Nanobody recognition of the penicillinase repressor

The nanobody covered a patch of the penicillinase repressor where strands, loops and helices meet. There, leucine, valine and aromatic side chains formed a nonpolar surface bordered by lysines and a glutamate. All structures and binding effects described here were predicted by computer, and none was measured at the bench.

Target sequence: MQLSNSEEQLMEHLWKLEKAFMKDLLEAYPEPKPATTTVATLLKRMIDKKFVAYNEFGNSREYYPLVEKTVYFSKHVNGLISSFFNNSASQFASFFTKGTNLSASELEELRKIIDSEIQKKKK

Starting nanobody: QVQLQESGGGLVQPGGSLRLSCAASGDTSSIYIVGWYRQSPGKQRELVATITSRRGPNHVYSVKGRFTISRENAKNAWYLQMNSLKPEDTGVYYCHAFDFNLDDSWGQGTQVTVSS

Residues are numbered sequentially along each chain, without an antibody numbering scheme. At the outset, the binder's CDR1 and CDR2 lay mainly against the target's Leu66 to Glu68 loop. CDR3 covered target Phe51, Val67 and the helix bearing Val71, Tyr72 and Lys75, while framework residues Tyr37 and Trp106 rested on target Lys50. Each trial mutated the template, meaning the best nanobody so far, and was compared with it.

Trial 1. Asn101Glu/Asp104Asn ranked far worse, and the starting design remained the template. In CDR3, Asn101 had only grazed target Lys75, and Asp104 had grazed target Met1. The mutations moved a negative charge along the loop, after which the binder could not be placed reliably. Such faint contacts did not explain so large a loss.

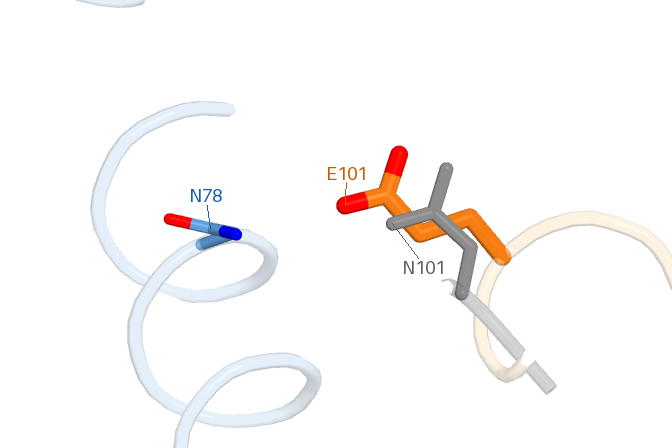
Asn101Glu near target Asn78, with the old side chain gray, the new one orange and target residues blue, as in all close-ups. Each close-up shows one of several predicted models, with close polar atoms joined by dashes; a bond that most other predictions lack is treated as absent in the text.

Trial 2. His59Ala/Phe98Tyr/Leu102Met brought a large predicted loss and was discarded. His59 in CDR2 had been marginal, but in CDR3 Phe98 had packed against target Lys50 and Val67, and Leu102 against Phe51, Val67, Val71, Tyr72 and Lys75. No dependable complex emerged. An added hydroxyl or a more flexible chain may have disturbed this largely nonpolar fit.

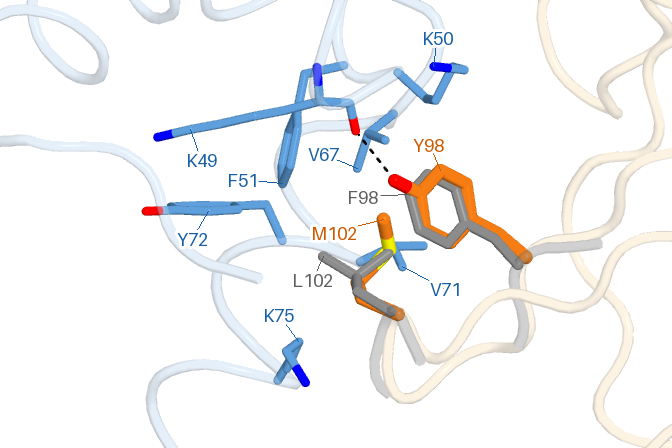
Leu102Met and Phe98Tyr beside target Lys50, Phe51, Val67 and Tyr72.

Trial 3. Tyr32His/Ile33Phe/Phe98Trp was far inferior by the score and was dropped. Tyr32 in CDR1 had lain against target Val67, Glu68 and Val71, hydrogen-bonding to both the backbone and side chain of Glu68. Ile33 had covered target Leu66 and Val67. Shortening one side chain while enlarging two others possibly spoiled the fit around Val67, and the binding position became uncertain.

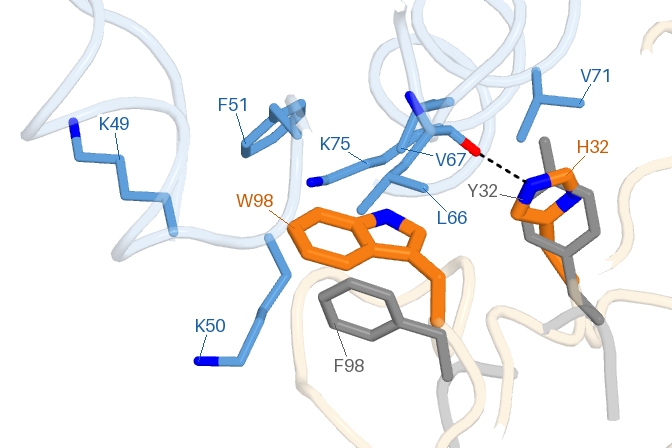
Phe98Trp and Tyr32His with target Lys50, Leu66, Val67 and Val71.

Trial 4. Thr52Gln/Asn101Asp ranked about level with the template, which was retained. Thr52 in CDR2 had made no lasting contact, whereas the longer glutamine hydrogen-bonded to the backbone of target Leu66 and leaned on Glu68. The backbone of Asp101 bonded to target Lys75.

The binder also shifted, bringing its Leu47 onto target Ala53 and its Tyr61 onto target Tyr64 and Leu66. In exchange, its Asn58 lost a hydrogen bond to target Tyr64, Phe100 left target Val71, and Leu102 left target Tyr72. Gains and losses apparently cancelled.

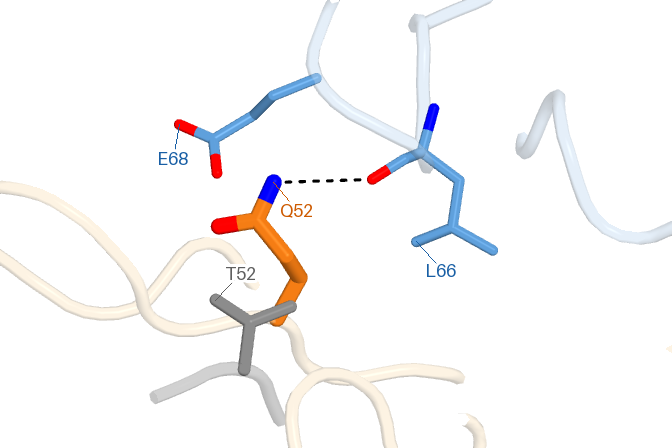
Thr52Gln next to target Leu66 and Glu68.

Trial 5. With Phe98Arg/Phe100Pro/Leu102Ser, predicted binding was much weaker, and the template stood. All three original CDR3 side chains had been hydrophobic, together covering target Phe51, Val67 and Val71. A charge, a backbone-constraining proline and a small polar group probably left little to bury against that surface. No clear binding arrangement was found.

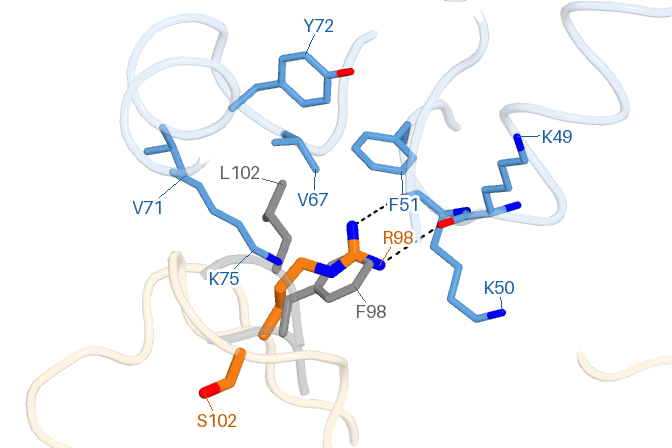
Phe98Arg and Leu102Ser facing target Lys50, Phe51, Val67 and Val71.

Trial 6. Phe100Met/Asn101Asp/Asp104Ser ranked far lower and was set aside. Phe100 had laid its ring on target Val71, while the other two positions had been peripheral. The variant could not be placed with confidence. Since Asp101 had been tolerated in trial 4, suspicion fell more on the missing ring or on Ser104, although neither was tested alone.

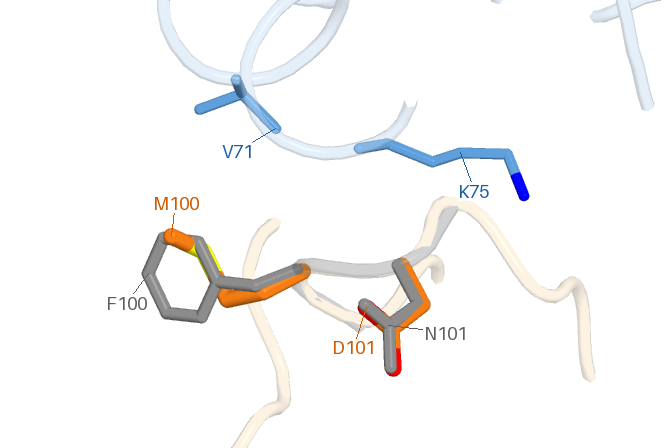
Phe100Met and Asn101Asp near target Val71 and Lys75.

Trial 7. A large predicted loss followed Ile33Glu/Arg55Val, so neither mutation was kept. Glutamate put a charge where Ile33 had met the nonpolar target Leu66 and Val67. In CDR2, the valine side chain could not supply the hydrogen bond that Arg55 had given to the backbone of target Leu66. Either might account for the poorly defined complex.

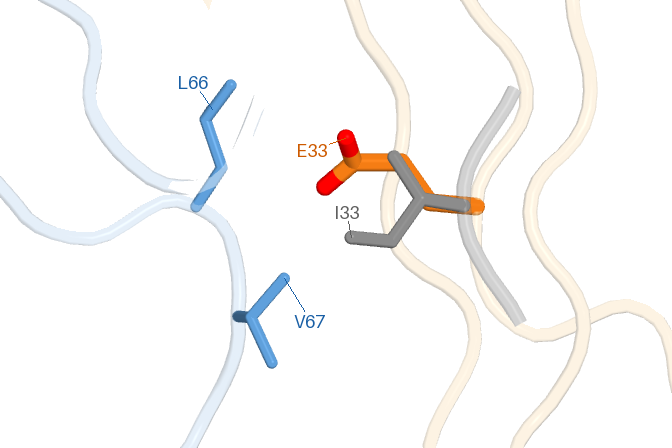
Ile33Glu beside target Leu66 and Val67.

Trial 8. Tyr32Arg/Leu102Tyr ranked far worse and was rejected. Arginine could in principle pair with target Glu68, but lacked the ring that Tyr32 had set against target Val67 and Val71. Tyrosine at 102 brought a hydroxyl to a mostly hydrophobic site. With both well-connected positions altered, the model gave no trustworthy placement, and the cause could not be narrowed further.

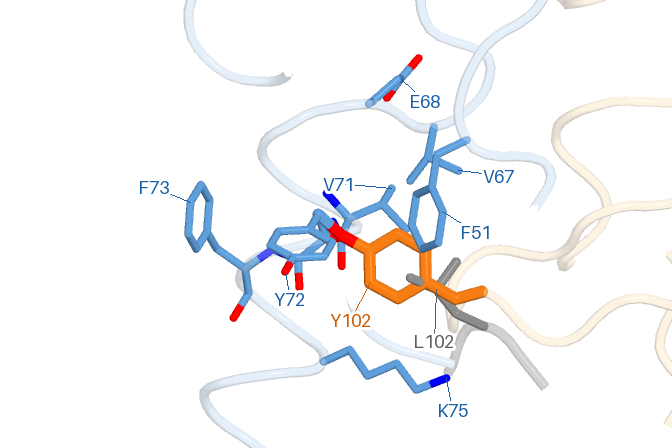
Leu102Tyr among target Phe51, Val67, Val71, Tyr72 and Lys75.

Trial 9. Phe98Val/Asn101Gly was inferior by the score, leaving the template unchanged. Valine gave up the phenylalanine's packing against target Lys50 and Val67 and merely brushed Met1. Gly101 stayed in faint contact with target Lys75, and binder Asp104 settled against target Met1. The likeliest reading was that valine was too short to fill position 98.

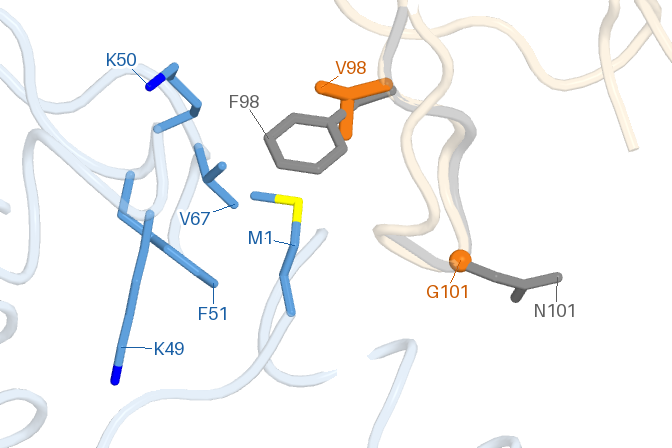
Phe98Val and Asn101Gly, with target Met1, Lys50, Phe51 and Val67.

Trial 10. Predicted binding was much weaker for Tyr32Ile/Phe100Tyr/Asn101Leu, which was not carried forward. Tyr100 preserved the ring that had met target Val71, and Leu101 replaced a marginal contact. Isoleucine, however, could not reproduce the side-chain hydrogen bonding of Tyr32 to target Glu68, making it a plausible reason that no convincing complex formed.

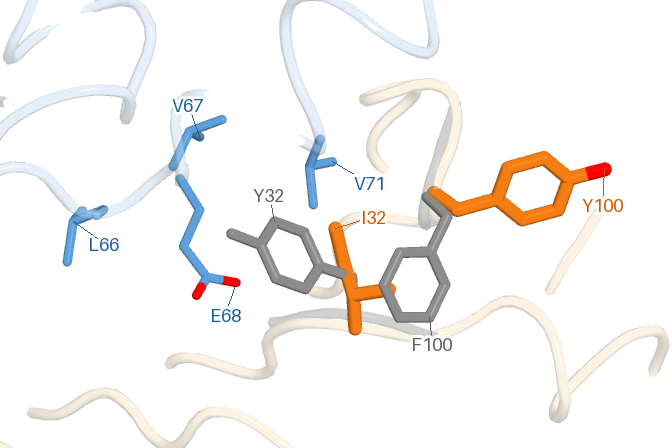
Tyr32Ile and Phe100Tyr near target Val67, Glu68 and Val71.

Trial 11. Tyr32Phe/Ile33Ala ranked far below the template and was discarded. Phenylalanine kept the ring but lacked the hydroxyl available to target Glu68, while alanine removed most of the side chain that had covered target Leu66 and Val67. The binder's position was left unresolved, suggesting that the hydroxyl, the neighboring bulk or both mattered.

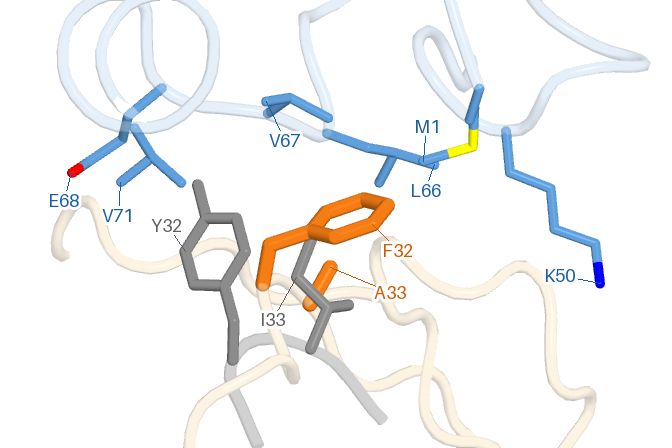
Tyr32Phe and Ile33Ala with target Leu66, Val67, Glu68 and Val71.

Trial 12. Tyr32Arg/His59Phe produced a large predicted loss, and the template was kept. His59 had only skimmed target Asn55, so the loss of Tyr32's packing and hydrogen bonds was the more likely cause. As in trial 8, offering a positive charge to target Glu68 yielded no reliable complex.

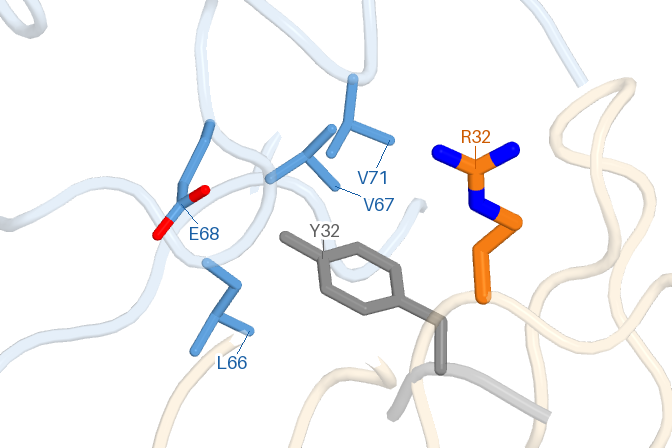
Tyr32Arg by target Leu66, Val67, Glu68 and Val71.

Trial 13. Arg55Leu/His59Asn was far inferior by the score and was dropped. Both mutations lay in CDR2, where His59 had contributed little contact. Leucine, like valine earlier, had no side-chain donor for the backbone of target Leu66. The placement again became doubtful, consistent with a useful role for the arginine's hydrogen bond.

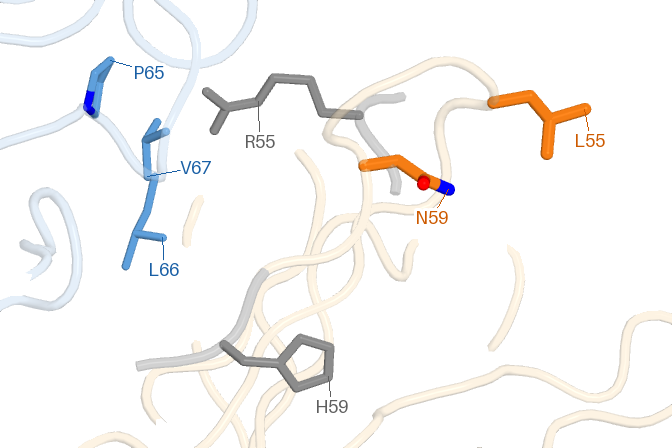
Arg55Leu and His59Asn, with target Pro65, Leu66 and Val67.

Trial 14. Tyr32Lys/Phe98Leu/Phe100Asp ranked far lower and was not adopted. It removed aromatic rings that had rested on target Val67, Val71 or both, replacing two of them with charged groups. Burying charges against valines is generally costly, which, along with the lost bonds to target Glu68, may explain why no firm arrangement was predicted.

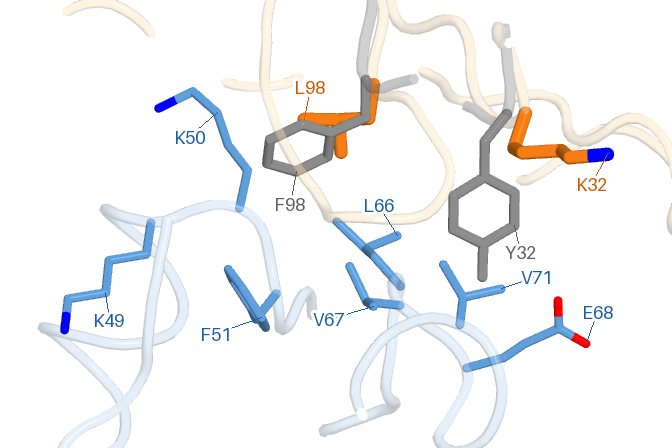
Tyr32Lys and Phe98Leu near target Lys50, Val67, Glu68 and Val71.

Trial 15. Phe98Met/Phe100Tyr/Asn101Glu gave a predicted gain and became the template. Met98 kept the packing against target Lys50 and Val67, Tyr100 stayed on target Val71, and Glu101 only grazed target Lys75. Methionine's flexible, nonpolar chain may have fitted well, and glutamate may have been attracted to the lysine. The essentially unchanged contacts did not reveal which mutation helped.

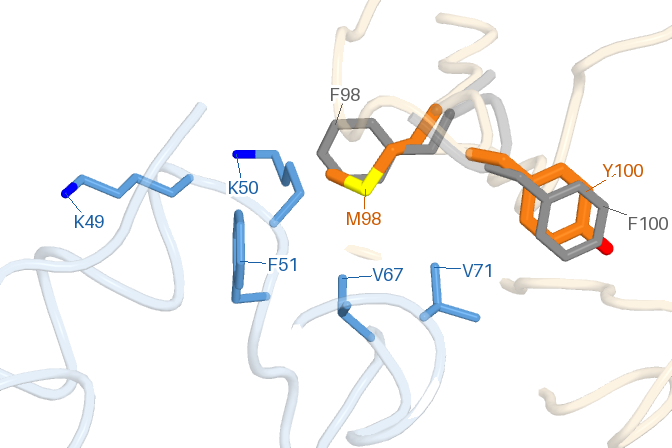
Phe98Met and Phe100Tyr against target Lys50, Val67 and Val71.

Trial 16. Tyr32Leu/Leu102Val ranked far worse than the new template and was rejected. Leucine offered no polar group to target Glu68, and valine shortened the side chain that had spanned target Phe51, Val67, Tyr72 and Lys75. The complex could not be modelled with confidence, suggesting that hydrophobic character alone was insufficient at one or both positions.

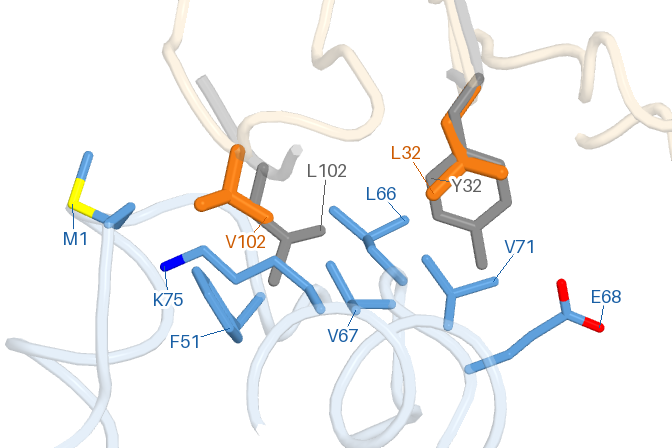
Leu102Val and Tyr32Leu with target Phe51, Val67, Glu68 and Lys75.

Trial 17. Predicted binding was stronger with Thr52Ser/Pro57Ala, and both mutations joined the template. Neither CDR2 position touched the target consistently, before or after. Elsewhere, binder Arg54 gained packing against target Val71, while Tyr32 lost its packing on target Glu68 and Ile33 left target Val67. The smaller residues may have let the loop settle differently, but the contacts gave no direct explanation.

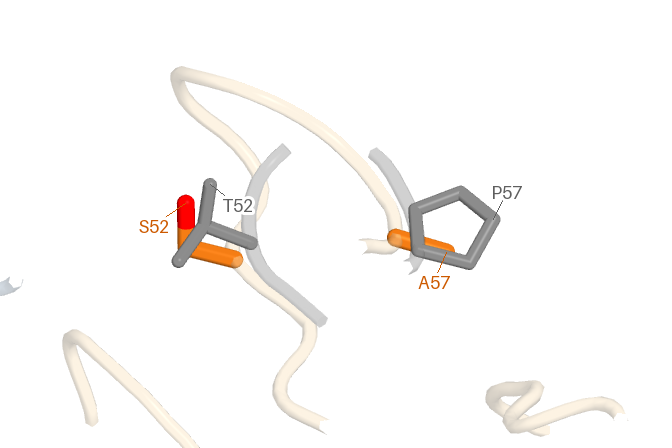
Thr52Ser and Pro57Ala, with no target residue close enough to be drawn.

Trial 18. Leu102Phe/Asp104Asn ranked higher and was carried forward. Phenylalanine kept the leucine's contacts with target Phe51, Val67, Tyr72 and Lys75 and also reached Val71, apparently filling the site more completely. Where Asp104 had made only glancing contacts, asparagine hydrogen-bonded to the backbone of target Lys49 and lay against Lys50. Its amide can donate such a bond, as a carboxylate cannot.

Binder Glu101 also formed a salt bridge with target Lys75. Glu101 and Asn104, the pair that had fared badly in trial 1, were now both present, so their effect evidently depended on the surrounding residues.

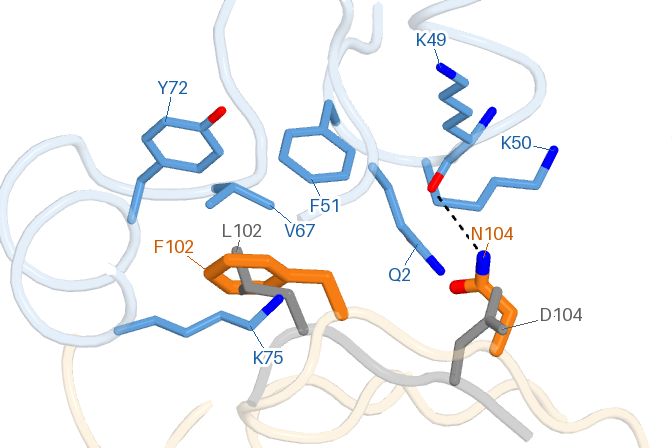
Leu102Phe and Asp104Asn with target Lys49, Lys50, Phe51, Val67 and Tyr72.

Trial 19. Met98Arg/Glu101Asp led to a large predicted loss, and the template stood. Asp101 kept the salt bridge to target Lys75. Arg98 hydrogen-bonded to the backbone of target Lys49 and Lys50 and still lay against Lys50, but gave up methionine's packing on Phe51 and Val67. Binder Asn104 lost its hold on target Lys49 and Lys50, and Arg55 its bond to the backbone of target Leu66. The new polar contacts probably could not repay these losses.

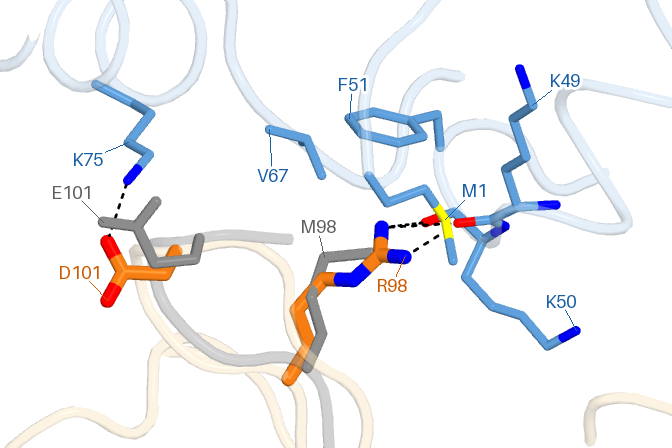
Met98Arg and Glu101Asp near target Lys49, Lys50, Phe51, Val67 and Lys75.

The best design was that of trial 18, carrying Thr52Ser/Pro57Ala/Phe98Met/Phe100Tyr/Asn101Glu/Leu102Phe/Asp104Asn. It ranked far better than the starting nanobody, and its interface was predicted with confidence.

Final nanobody: QVQLQESGGGLVQPGGSLRLSCAASGDTSSIYIVGWYRQSPGKQRELVATISSRRGANHVYSVKGRFTISRENAKNAWYLQMNSLKPEDTGVYYCHAMDYEFDNSWGQGTQVTVSS

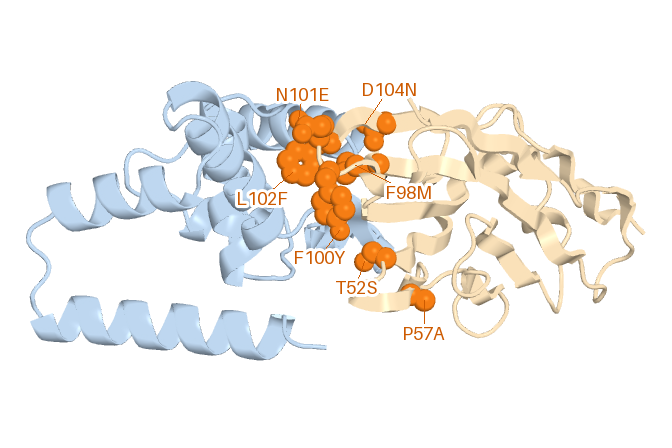
The final complex, with the target pale blue, the binder pale orange and side chains that differ from the start as orange spheres.

The predictions favored a nonpolar center with polar contacts at its edges. Target Phe51, Val67, Val71 and Tyr72 were best covered by a long hydrophobic side chain at binder position 98 and aromatic rings at 100 and 102, here methionine, tyrosine and phenylalanine. Around the target's Leu66 to Glu68 loop, the predictions favored keeping Tyr32 for packing and hydrogen bonding, Arg54 and Arg55 for salt bridges to Glu68, and Arg55 also for its bond to the Leu66 backbone.

At the rim, the best design paired Glu101 with target Lys75 and Asn104 with the backbone of target Lys49. Binder Tyr37, His96 and Trp106 enclosed target Lys50, Asn58 bonded to target Tyr64, and Tyr61 met target Asn55 and Phe57.

The predictions disfavored replacing Tyr32, making position 55 nonpolar, and putting short or charged side chains at 33, 98, 100 or 102. Because every trial combined mutations, these preferences are inferences from the pattern as a whole.